Minibinder substitutions against 7,8-dihydroneopterin aldolase

A helical histidine, with a glutamate beside it and a second histidine two turns along, marked this site on 7,8-dihydroneopterin aldolase from Marinicella, an enzyme of folate biosynthesis.

Target sequence, possibly one domain of the protein: MDAITIENFRADTTIGVHDWEQQQKQPIIVNLRLECDCQEAADSDNIADALDYFTLTEHLKAFLAHNKCALIEYLAQQLIDEIFKVFPKVMAIDLHLQKPEAINNALVGVKLHRQR

Starting minibinder, 70 residues: GNEEEEERRELEERAVILMALILRLMKRLAEARERPDPSEETRREIEEIKRRLEEAYDAYYEVRRELRNQ

Here is the predicted structure of the unmutated complex.
């Protein structure tokens, strides 16, 4: 399946089980592989035929700016749900969400795969 | 009862209206950003669209939060 990739998407969100984490935003890093049929855009060179990854990244940035939750697993599922809800061309998603401030000297993250 | 059902329906309708506005603003933003060597007028248009998007998203997610609390 053809796919559009978005790598190292950085945004700030409220995430974590501790009270102090719920009082502030912290950075997260998201990598996405978005399965969609690219044939029409490849044939036409018309932006209207392509997955609108600009709108997609702006939508996710807004979603994350308004988000408060505890678990990275939950947030990752919510991000996938938002993409499926707003971008009907996306048929499957591989998502890797990292929480770089979770522990010292490591990048903690979660990887999810979901199909429509 | 009926009061809660009517309130939920009103919130859902408002969420649909706000998402439609957001998508129209995103389309305008994408079109404005595609202009090469943007003029000062274009830069001002982009900032105004961003301001309207911020307001629309704030309202949209307030509605979404209220729906979740139903």
């Amino acid at each position: 399946m053809d796919a559009i990739t978005i790598e190292n998407f950085r945004a700030d969100t409220t995430i974590g089980v501790h009270d102090w984490e719920q009082q502030q935003k912290q950075p997260i890093i998201v990598n996405l592989r978005l399965e969609c049929d690219c044939q029409e855009a490849a044939d036409s060179d018309n932006i209207a035929d392509a997955l609108d990854y600009f709108t997609l990244t702006e939508h996710l940035k807004a979603f994350l700016a308004h988000n408060k939750c505890a678990l990275i697993e939950y947030l990752a599922q919510q991000l996938i749900d938002e993409i499926f809800k707003v971008f009907p061309k996306v048929m499957a998603i591989d998502l890797h969400l990292q929480k770089p401030e979770a522990i010292n000297n490591a990048l903690v993250g979660v990887k999810l795969h979901r199909q429509r | 009862g009926n009061e809660e059902e009517e309130e939920r329906r009103e919130l859902e309708e408002r969420a649909v209206i706000l998402m439609a506005l957001i998508l129209r603003l995103m389309k305008r933003l994408a079109e404005a950003r595609e202009r090469p060597d943007p003029s000062e007028e274009t830069r001002r248009e982009i900032e105004e669209i961003k301001r309207r998007l911020e307001e629309a998203y704030d309202a949209y997610y307030e509605v979404r939060r209220e729906l979740r609390n139903q």

All structures and binding outcomes here were computed, not measured. A script made substitutions in the binder, and each variant was built on and compared with the best design up to that point, called the reference.

1. Alanine 30 to valine and glutamate 34 to glutamine changed the first helix of the starting design, which had no reliable placement on the target. The modelled interaction became far stronger, and this variant became the reference. Val30 rested against target Phe54, while Gln34 only grazed target Ile47. A larger hydrophobic side chain beside an aromatic ring may have helped, as may the removal of a charge, but the effects were not separated.

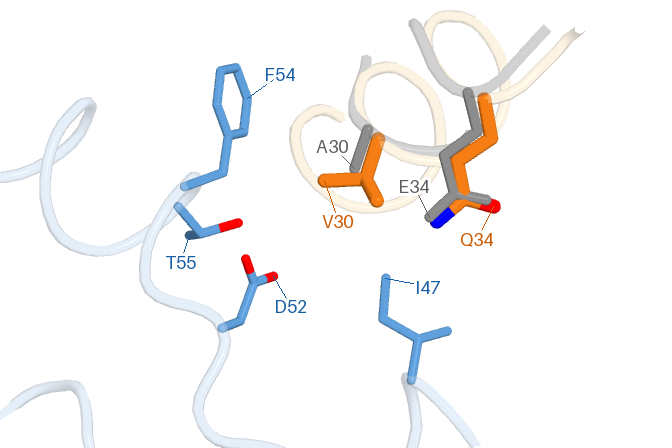
Alanine 30 to valine and glutamate 34 to glutamine, with old side chains in gray, new ones in orange, and target Ile47, Asp52, Phe54 and Thr55 in blue. In every panel, a dashed line is a polar contact in that particular model; the text follows the consensus of the predictions, so the two can differ.

2. Valine 30 to asparagine came with tyrosine 57 to leucine and arginine 65 to phenylalanine in the second helix. On the target, the valine had touched Phe54, the tyrosine had hydrogen-bonded to His59 and lain against it and Ala62, and the arginine had skimmed His66. The variant was predicted to bind better and was carried forward. In a shifted pose, Asn30 met target Ala48, Leu57 met target Glu58 and His59, and Phe65 settled against target Phe63, His66 and Asn67. Binder Arg33 left target Phe54 for Ile47 and a salt bridge with Asp52, and binder Met26 traded target Glu58 for Phe87. The new ring plausibly suited its aromatic neighbours, though no single substitution could be credited.

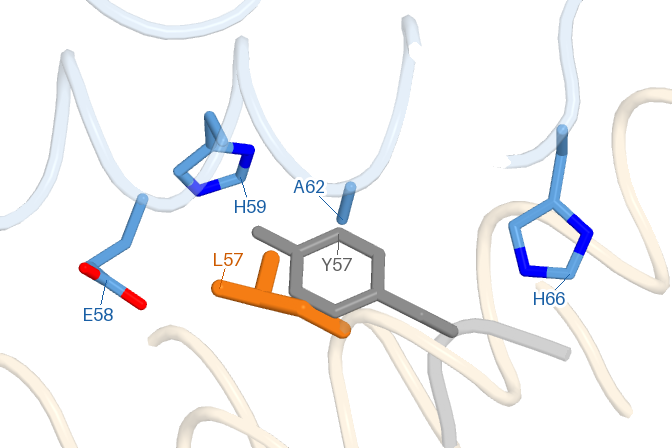
Tyrosine 57 to leucine, with target Glu58, His59, Ala62 and His66.

3. Glutamine 34 to asparagine, aspartate 58 to glycine and phenylalanine 65 to histidine were combined. The glutamine had contacted target Ile47, the aspartate had hydrogen-bonded to target His66, and the phenylalanine had covered target Phe63, His66 and Asn67. Predicted binding was far worse, and the reference was kept. No dependable pose emerged. Weakening both residues around target His66 was a possible cause, since glycine has no side chain to bond with and histidine is more polar than phenylalanine.

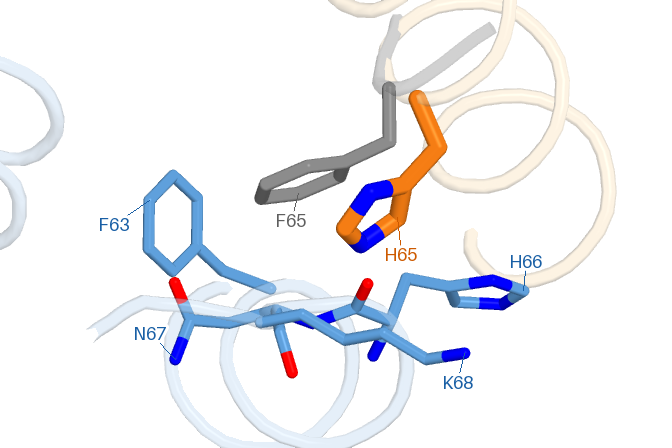
Phenylalanine 65 to histidine, overlaid on the reference pose beside target Phe63, His66, Asn67 and Lys68.

4. Glutamine 34 to serine shortened the first-helix side chain that lay against target Ile47. The modelled interaction got stronger, making this the new reference. Ser34 only brushed target Asn46, Ile47 and Ala48. No new bond explained the gain, although a small residue may have fitted this edge of the site more easily.

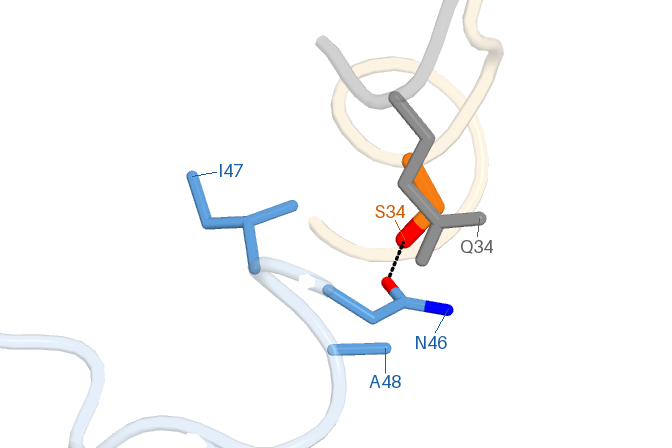
Glutamine 34 to serine, with target Asn46, Ile47 and Ala48.

5. Leucine 53 to tyrosine replaced a second-helix residue that sat against target Thr55. This variant was predicted to bind far worse and was dropped. It could not be placed reliably, which suggested that a long, rigid ring with a polar tip did not fit where leucine had.

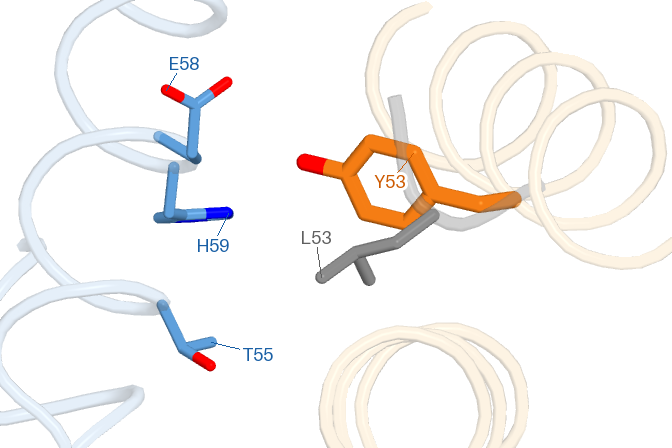
Leucine 53 to tyrosine, with target Thr55, Glu58 and His59.

6. Methionine 19 to isoleucine and glutamate 62 to histidine altered one residue in each helix. The methionine had just reached target His59, and the glutamate had leaned on target His66. The modelled interaction became far weaker, so neither substitution was kept. The binder lost its defined pose, a larger effect than those modest contacts explained.

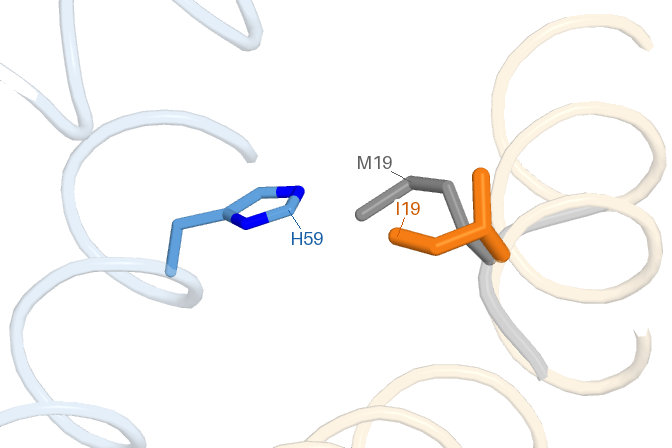
Methionine 19 to isoleucine, overlaid on the reference pose near target His59.

7. Isoleucine 22 to phenylalanine, in the first helix, was paired with leucine 57 to alanine. The isoleucine had grazed target His59, while the leucine had lain against target Glu58 and His59. The pair was predicted to bind far worse, and the reference stood. Phe22 reached target Thr55 and His59, but Ala57 made only faint contact with target Glu58 and Ala62, and binder Asn30 lost target Ala48. The added ring apparently could not replace the leucine's packing, or was itself disruptive.

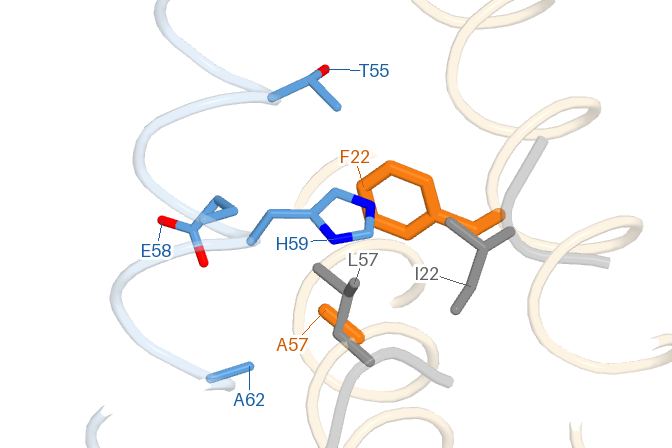
Leucine 57 to alanine and isoleucine 22 to phenylalanine, with target Thr55, Glu58, His59 and Ala62.

8. Leucine 53 to glutamate, leucine 57 to glutamate and tyrosine 61 to phenylalanine ran along one face of the second helix. The leucines had covered target Thr55, Glu58 and His59. The tyrosine had nestled among target His59, Ala62, Phe63, His66 and Glu82, hydrogen-bonding to His59 and Glu82. The modelled interaction got far weaker, and the variant was discarded. Glu57 gained a hydrogen bond to target His59, but Glu53 lay close to target Glu58, and Phe61 kept the ring contacts without the hydrogen bonds. First-helix contacts also rearranged. Charge repulsion and the missing hydroxyl were both likely costs.

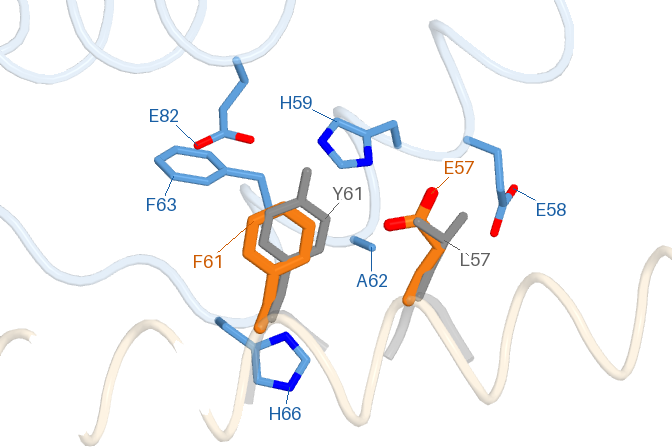
Tyrosine 61 to phenylalanine and leucine 57 to glutamate, with target Glu58, His59, Ala62, Phe63, His66 and Glu82.

9. Leucine 57 to methionine, tyrosine 61 to phenylalanine and glutamate 62 to isoleucine changed the leucine on target Glu58 and His59, the tyrosine bonded to target His59 and Glu82, and the glutamate on target His66. Binding was predicted to be worse, leaving the reference in place. All three new side chains preserved the old packing, but the tyrosine's hydrogen bonds disappeared, as did a backbone hydrogen bond from binder Asp58 to target His66. The loss therefore seemed to lie in polar contacts.

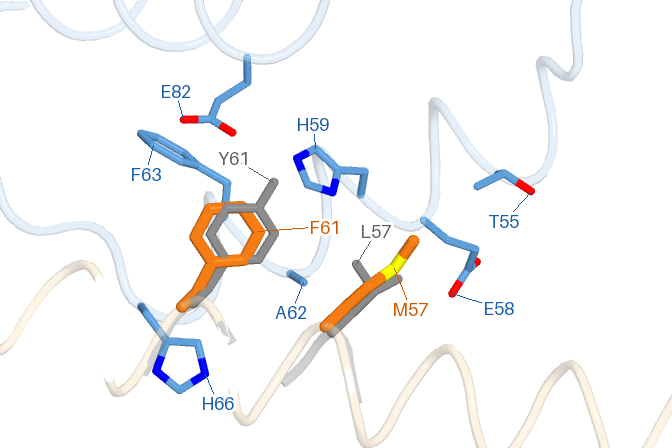
Tyrosine 61 to phenylalanine and leucine 57 to methionine, with target residues including Glu58, His59, His66 and Glu82.

10. Isoleucine 22 to leucine, leucine 53 to alanine and tyrosine 60 to phenylalanine were made together. The old residues had, respectively, brushed target His59, rested on target Thr55 and hydrogen-bonded to target Lys85. This variant was predicted to bind far worse and was set aside. With no trustworthy pose, reduced packing at position 53 and the lost hydroxyl at position 60 remained only candidate explanations.

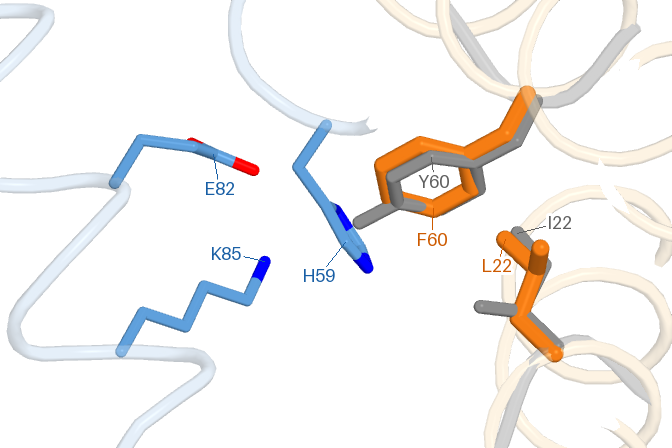
Tyrosine 60 to phenylalanine and isoleucine 22 to leucine, overlaid on the reference pose with target His59, Glu82 and Lys85.

11. Serine 34 to threonine and aspartate 58 to threonine replaced a light contact near target Ile47 and a hydrogen-bonding partner of target His66. The modelled interaction was far weaker, and the reference was retained. Thr34 pressed against target Ile47, Thr58 scarcely reached target His66, and binder Tyr60 lost its bond to target Lys85. Lost hydrogen bonding probably contributed, and threonine's branched side chain is also a poor fit for helices.

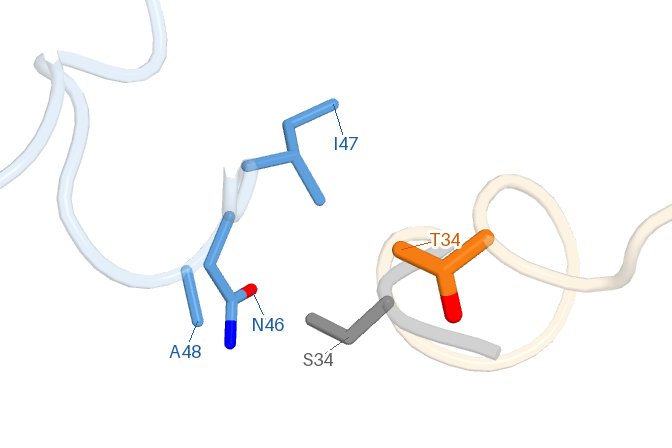
Serine 34 to threonine, with target Asn46, Ile47 and Ala48.

12. Arginine 33 to glutamine accompanied leucine 57 to methionine and tyrosine 60 to methionine. On the target, the arginine had touched Ile47 and formed a salt bridge with Asp52, the leucine had met Glu58 and His59, and the tyrosine had bonded to Lys85. Predicted binding became far worse, and nothing was carried forward. No reliable placement was found. Removing polar links on both helices at once may have been the cause.

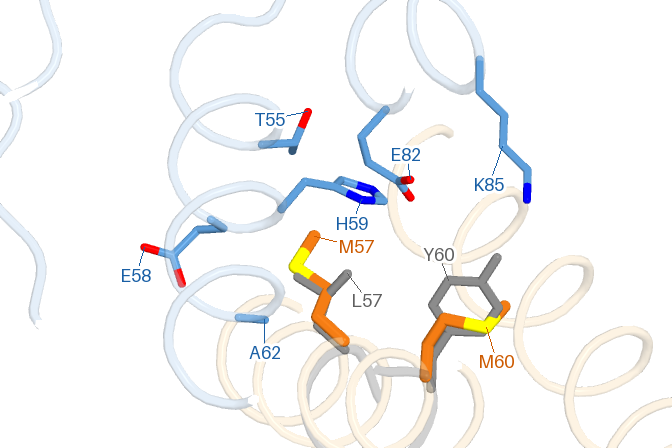
Leucine 57 to methionine and tyrosine 60 to methionine, overlaid on the reference pose with target residues including Glu58, His59 and Lys85.

13. Methionine 19 to glutamate, isoleucine 22 to threonine and glutamate 62 to glycine changed the first-helix residues that grazed target His59 and a second-helix residue lying on target His66. The modelled interaction got stronger, and this variant became the reference. Glu19 formed a salt bridge with target Lys85, Thr22 had no consistent contact, and Gly62 skimmed target His66. Binder Met26 also gained target His59, and binder Glu54 paired with target Lys61. The new charge pairs were a plausible reason, though no substitution was tested alone.

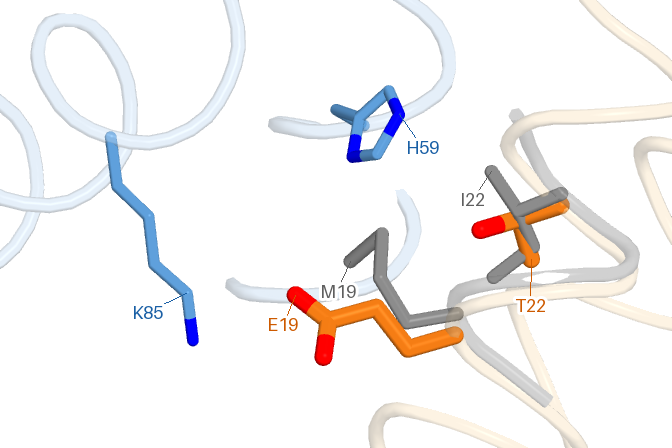
Methionine 19 to glutamate and isoleucine 22 to threonine, with target His59 and Lys85.

14. Arginine 68 to methionine, near the end of the second helix, replaced a residue hydrogen-bonded to the backbone of target Lys68. Predicted binding stayed about the same, and the reference kept its arginine. Met68 only lightly touched target Tyr74, so the peripheral hydrogen bond appeared to contribute little.

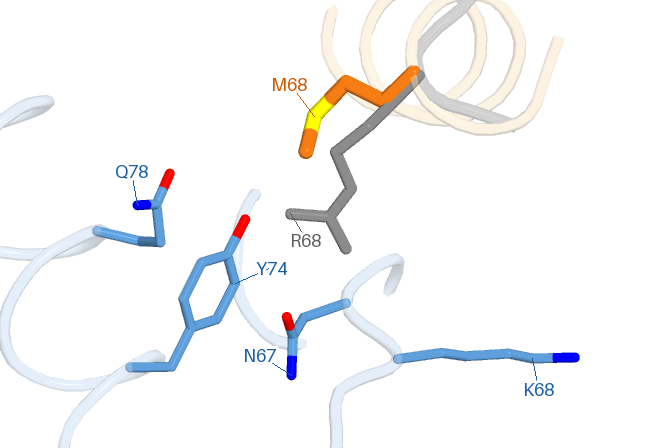
Arginine 68 to methionine, with target Asn67, Lys68, Tyr74 and Gln78.

15. Glutamate 19 to glycine and tyrosine 61 to tryptophan changed the partner of target Lys85 and the ring bonded to target His59 and Glu82. The modelled interaction became far weaker, and both were rejected. Gly19 made no lasting contact. Trp61 lay against target Ala62, Phe63, His66 and Glu82, but without hydrogen bonds or contact with His59. Binder Tyr60 and Arg68 lost their hydrogen bonds too. The missing salt bridge, the bulkier ring or both could have been responsible.

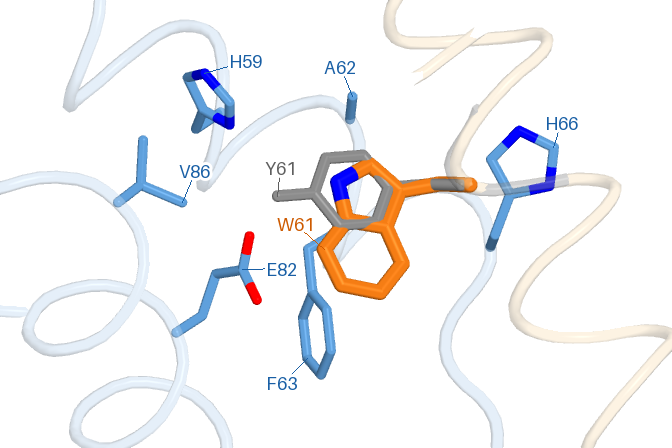
Tyrosine 61 to tryptophan, with target His59, Ala62, Phe63, His66, Glu82 and Val86.

16. Tyrosine 61 to serine kept a hydroxyl but removed the ring seated among target His59, Ala62, Phe63, His66 and Glu82. The variant was predicted to bind far worse and was not kept. It had no well-defined pose. Serine was presumably too short to fill the space or reach the tyrosine's hydrogen-bond partners.

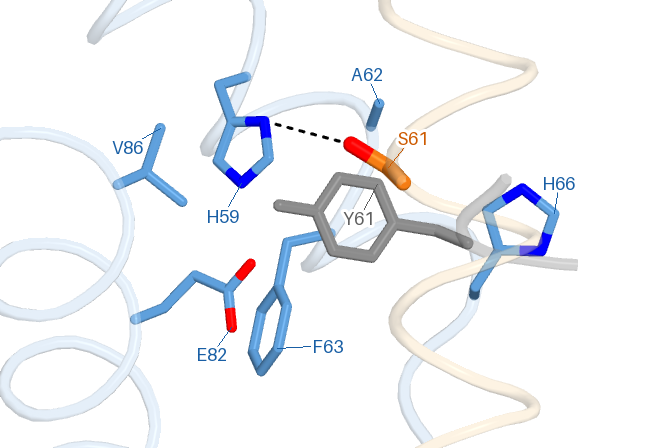
Tyrosine 61 to serine, with target His59, Ala62, Phe63, His66, Glu82 and Val86.

17. Aspartate 58 to asparagine and phenylalanine 65 to lysine altered the residue hydrogen-bonded to target His66 and the ring against target Phe63, His66 and Asn67. The modelled interaction got weaker, so the reference was unchanged. Asn58 kept the backbone hydrogen bond to target His66 but not the side-chain one, and Lys65 contacted only that histidine. Binder Arg68 moved its bond from the backbone of target Lys68 to that of His66. Reduced aromatic packing and the lost aspartate bond may both have counted.

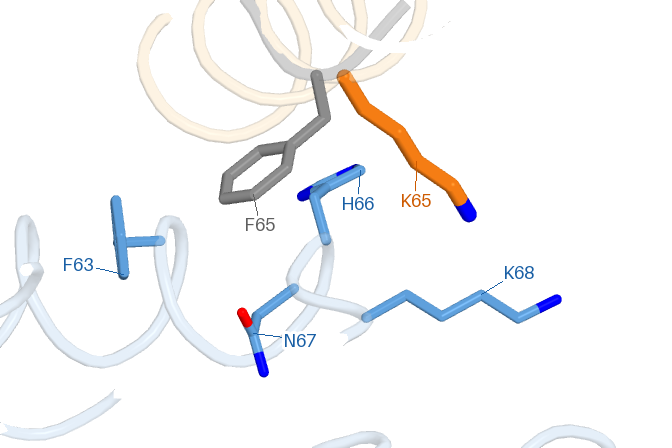
Phenylalanine 65 to lysine, with target Phe63, His66, Asn67 and Lys68.

The best design overall was variant 13, which was predicted to bind far better than the start. Its net substitutions were methionine 19 to glutamate, isoleucine 22 to threonine, alanine 30 to asparagine, glutamate 34 to serine, tyrosine 57 to leucine, glutamate 62 to glycine and arginine 65 to phenylalanine.

Final sequence: GNEEEEERRELEERAVILEALTLRLMKRLNEARSRPDPSEETRREIEEIKRRLEEALDAYYGVRFELRNQ

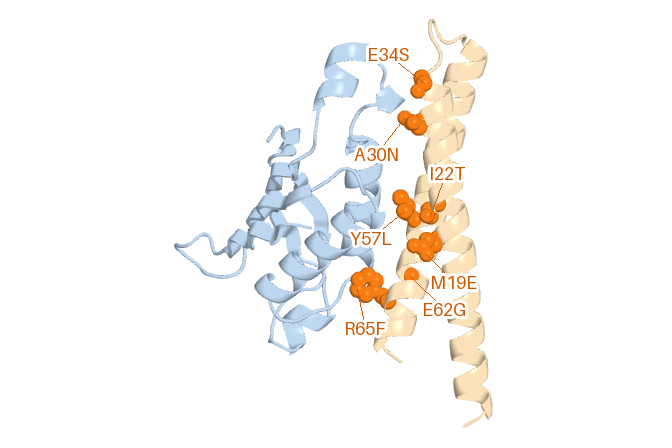
The whole final complex, with the target in pale blue, the binder in pale orange and side chains that differ from the start as orange spheres.

The predictions favored a binder whose second helix centred on Tyr61, with its ring among target His59, Ala62, Phe63 and His66 and its hydroxyl bonded to target His59 and Glu82. Around it they favored leucines at binder positions 53 and 57 over target Thr55, Glu58 and His59, an aspartate at 58 for target His66, a tyrosine at 60 for target Lys85, and a phenylalanine at 65 against target Phe63 and His66. On the first helix, Met26 and Leu29, which were never varied, supplied hydrophobic contact, and a small serine suited position 34. Complementary charges bordered this core, with binder Glu19, Arg33, Glu54 and Arg64 facing target Lys85, Asp52, Lys61 and Glu82, respectively.

The clearest things to avoid, each predicted from a lone substitution, were tyrosine at binder position 53 and serine at 61. Combined substitutions also argued, less directly, against phenylalanine or tryptophan at 61, alanine in place of either leucine, an acid at 53 beside target Glu58, polar replacements for binder Phe65, and giving up the hydrogen bonds of binder Asp58 or Tyr60.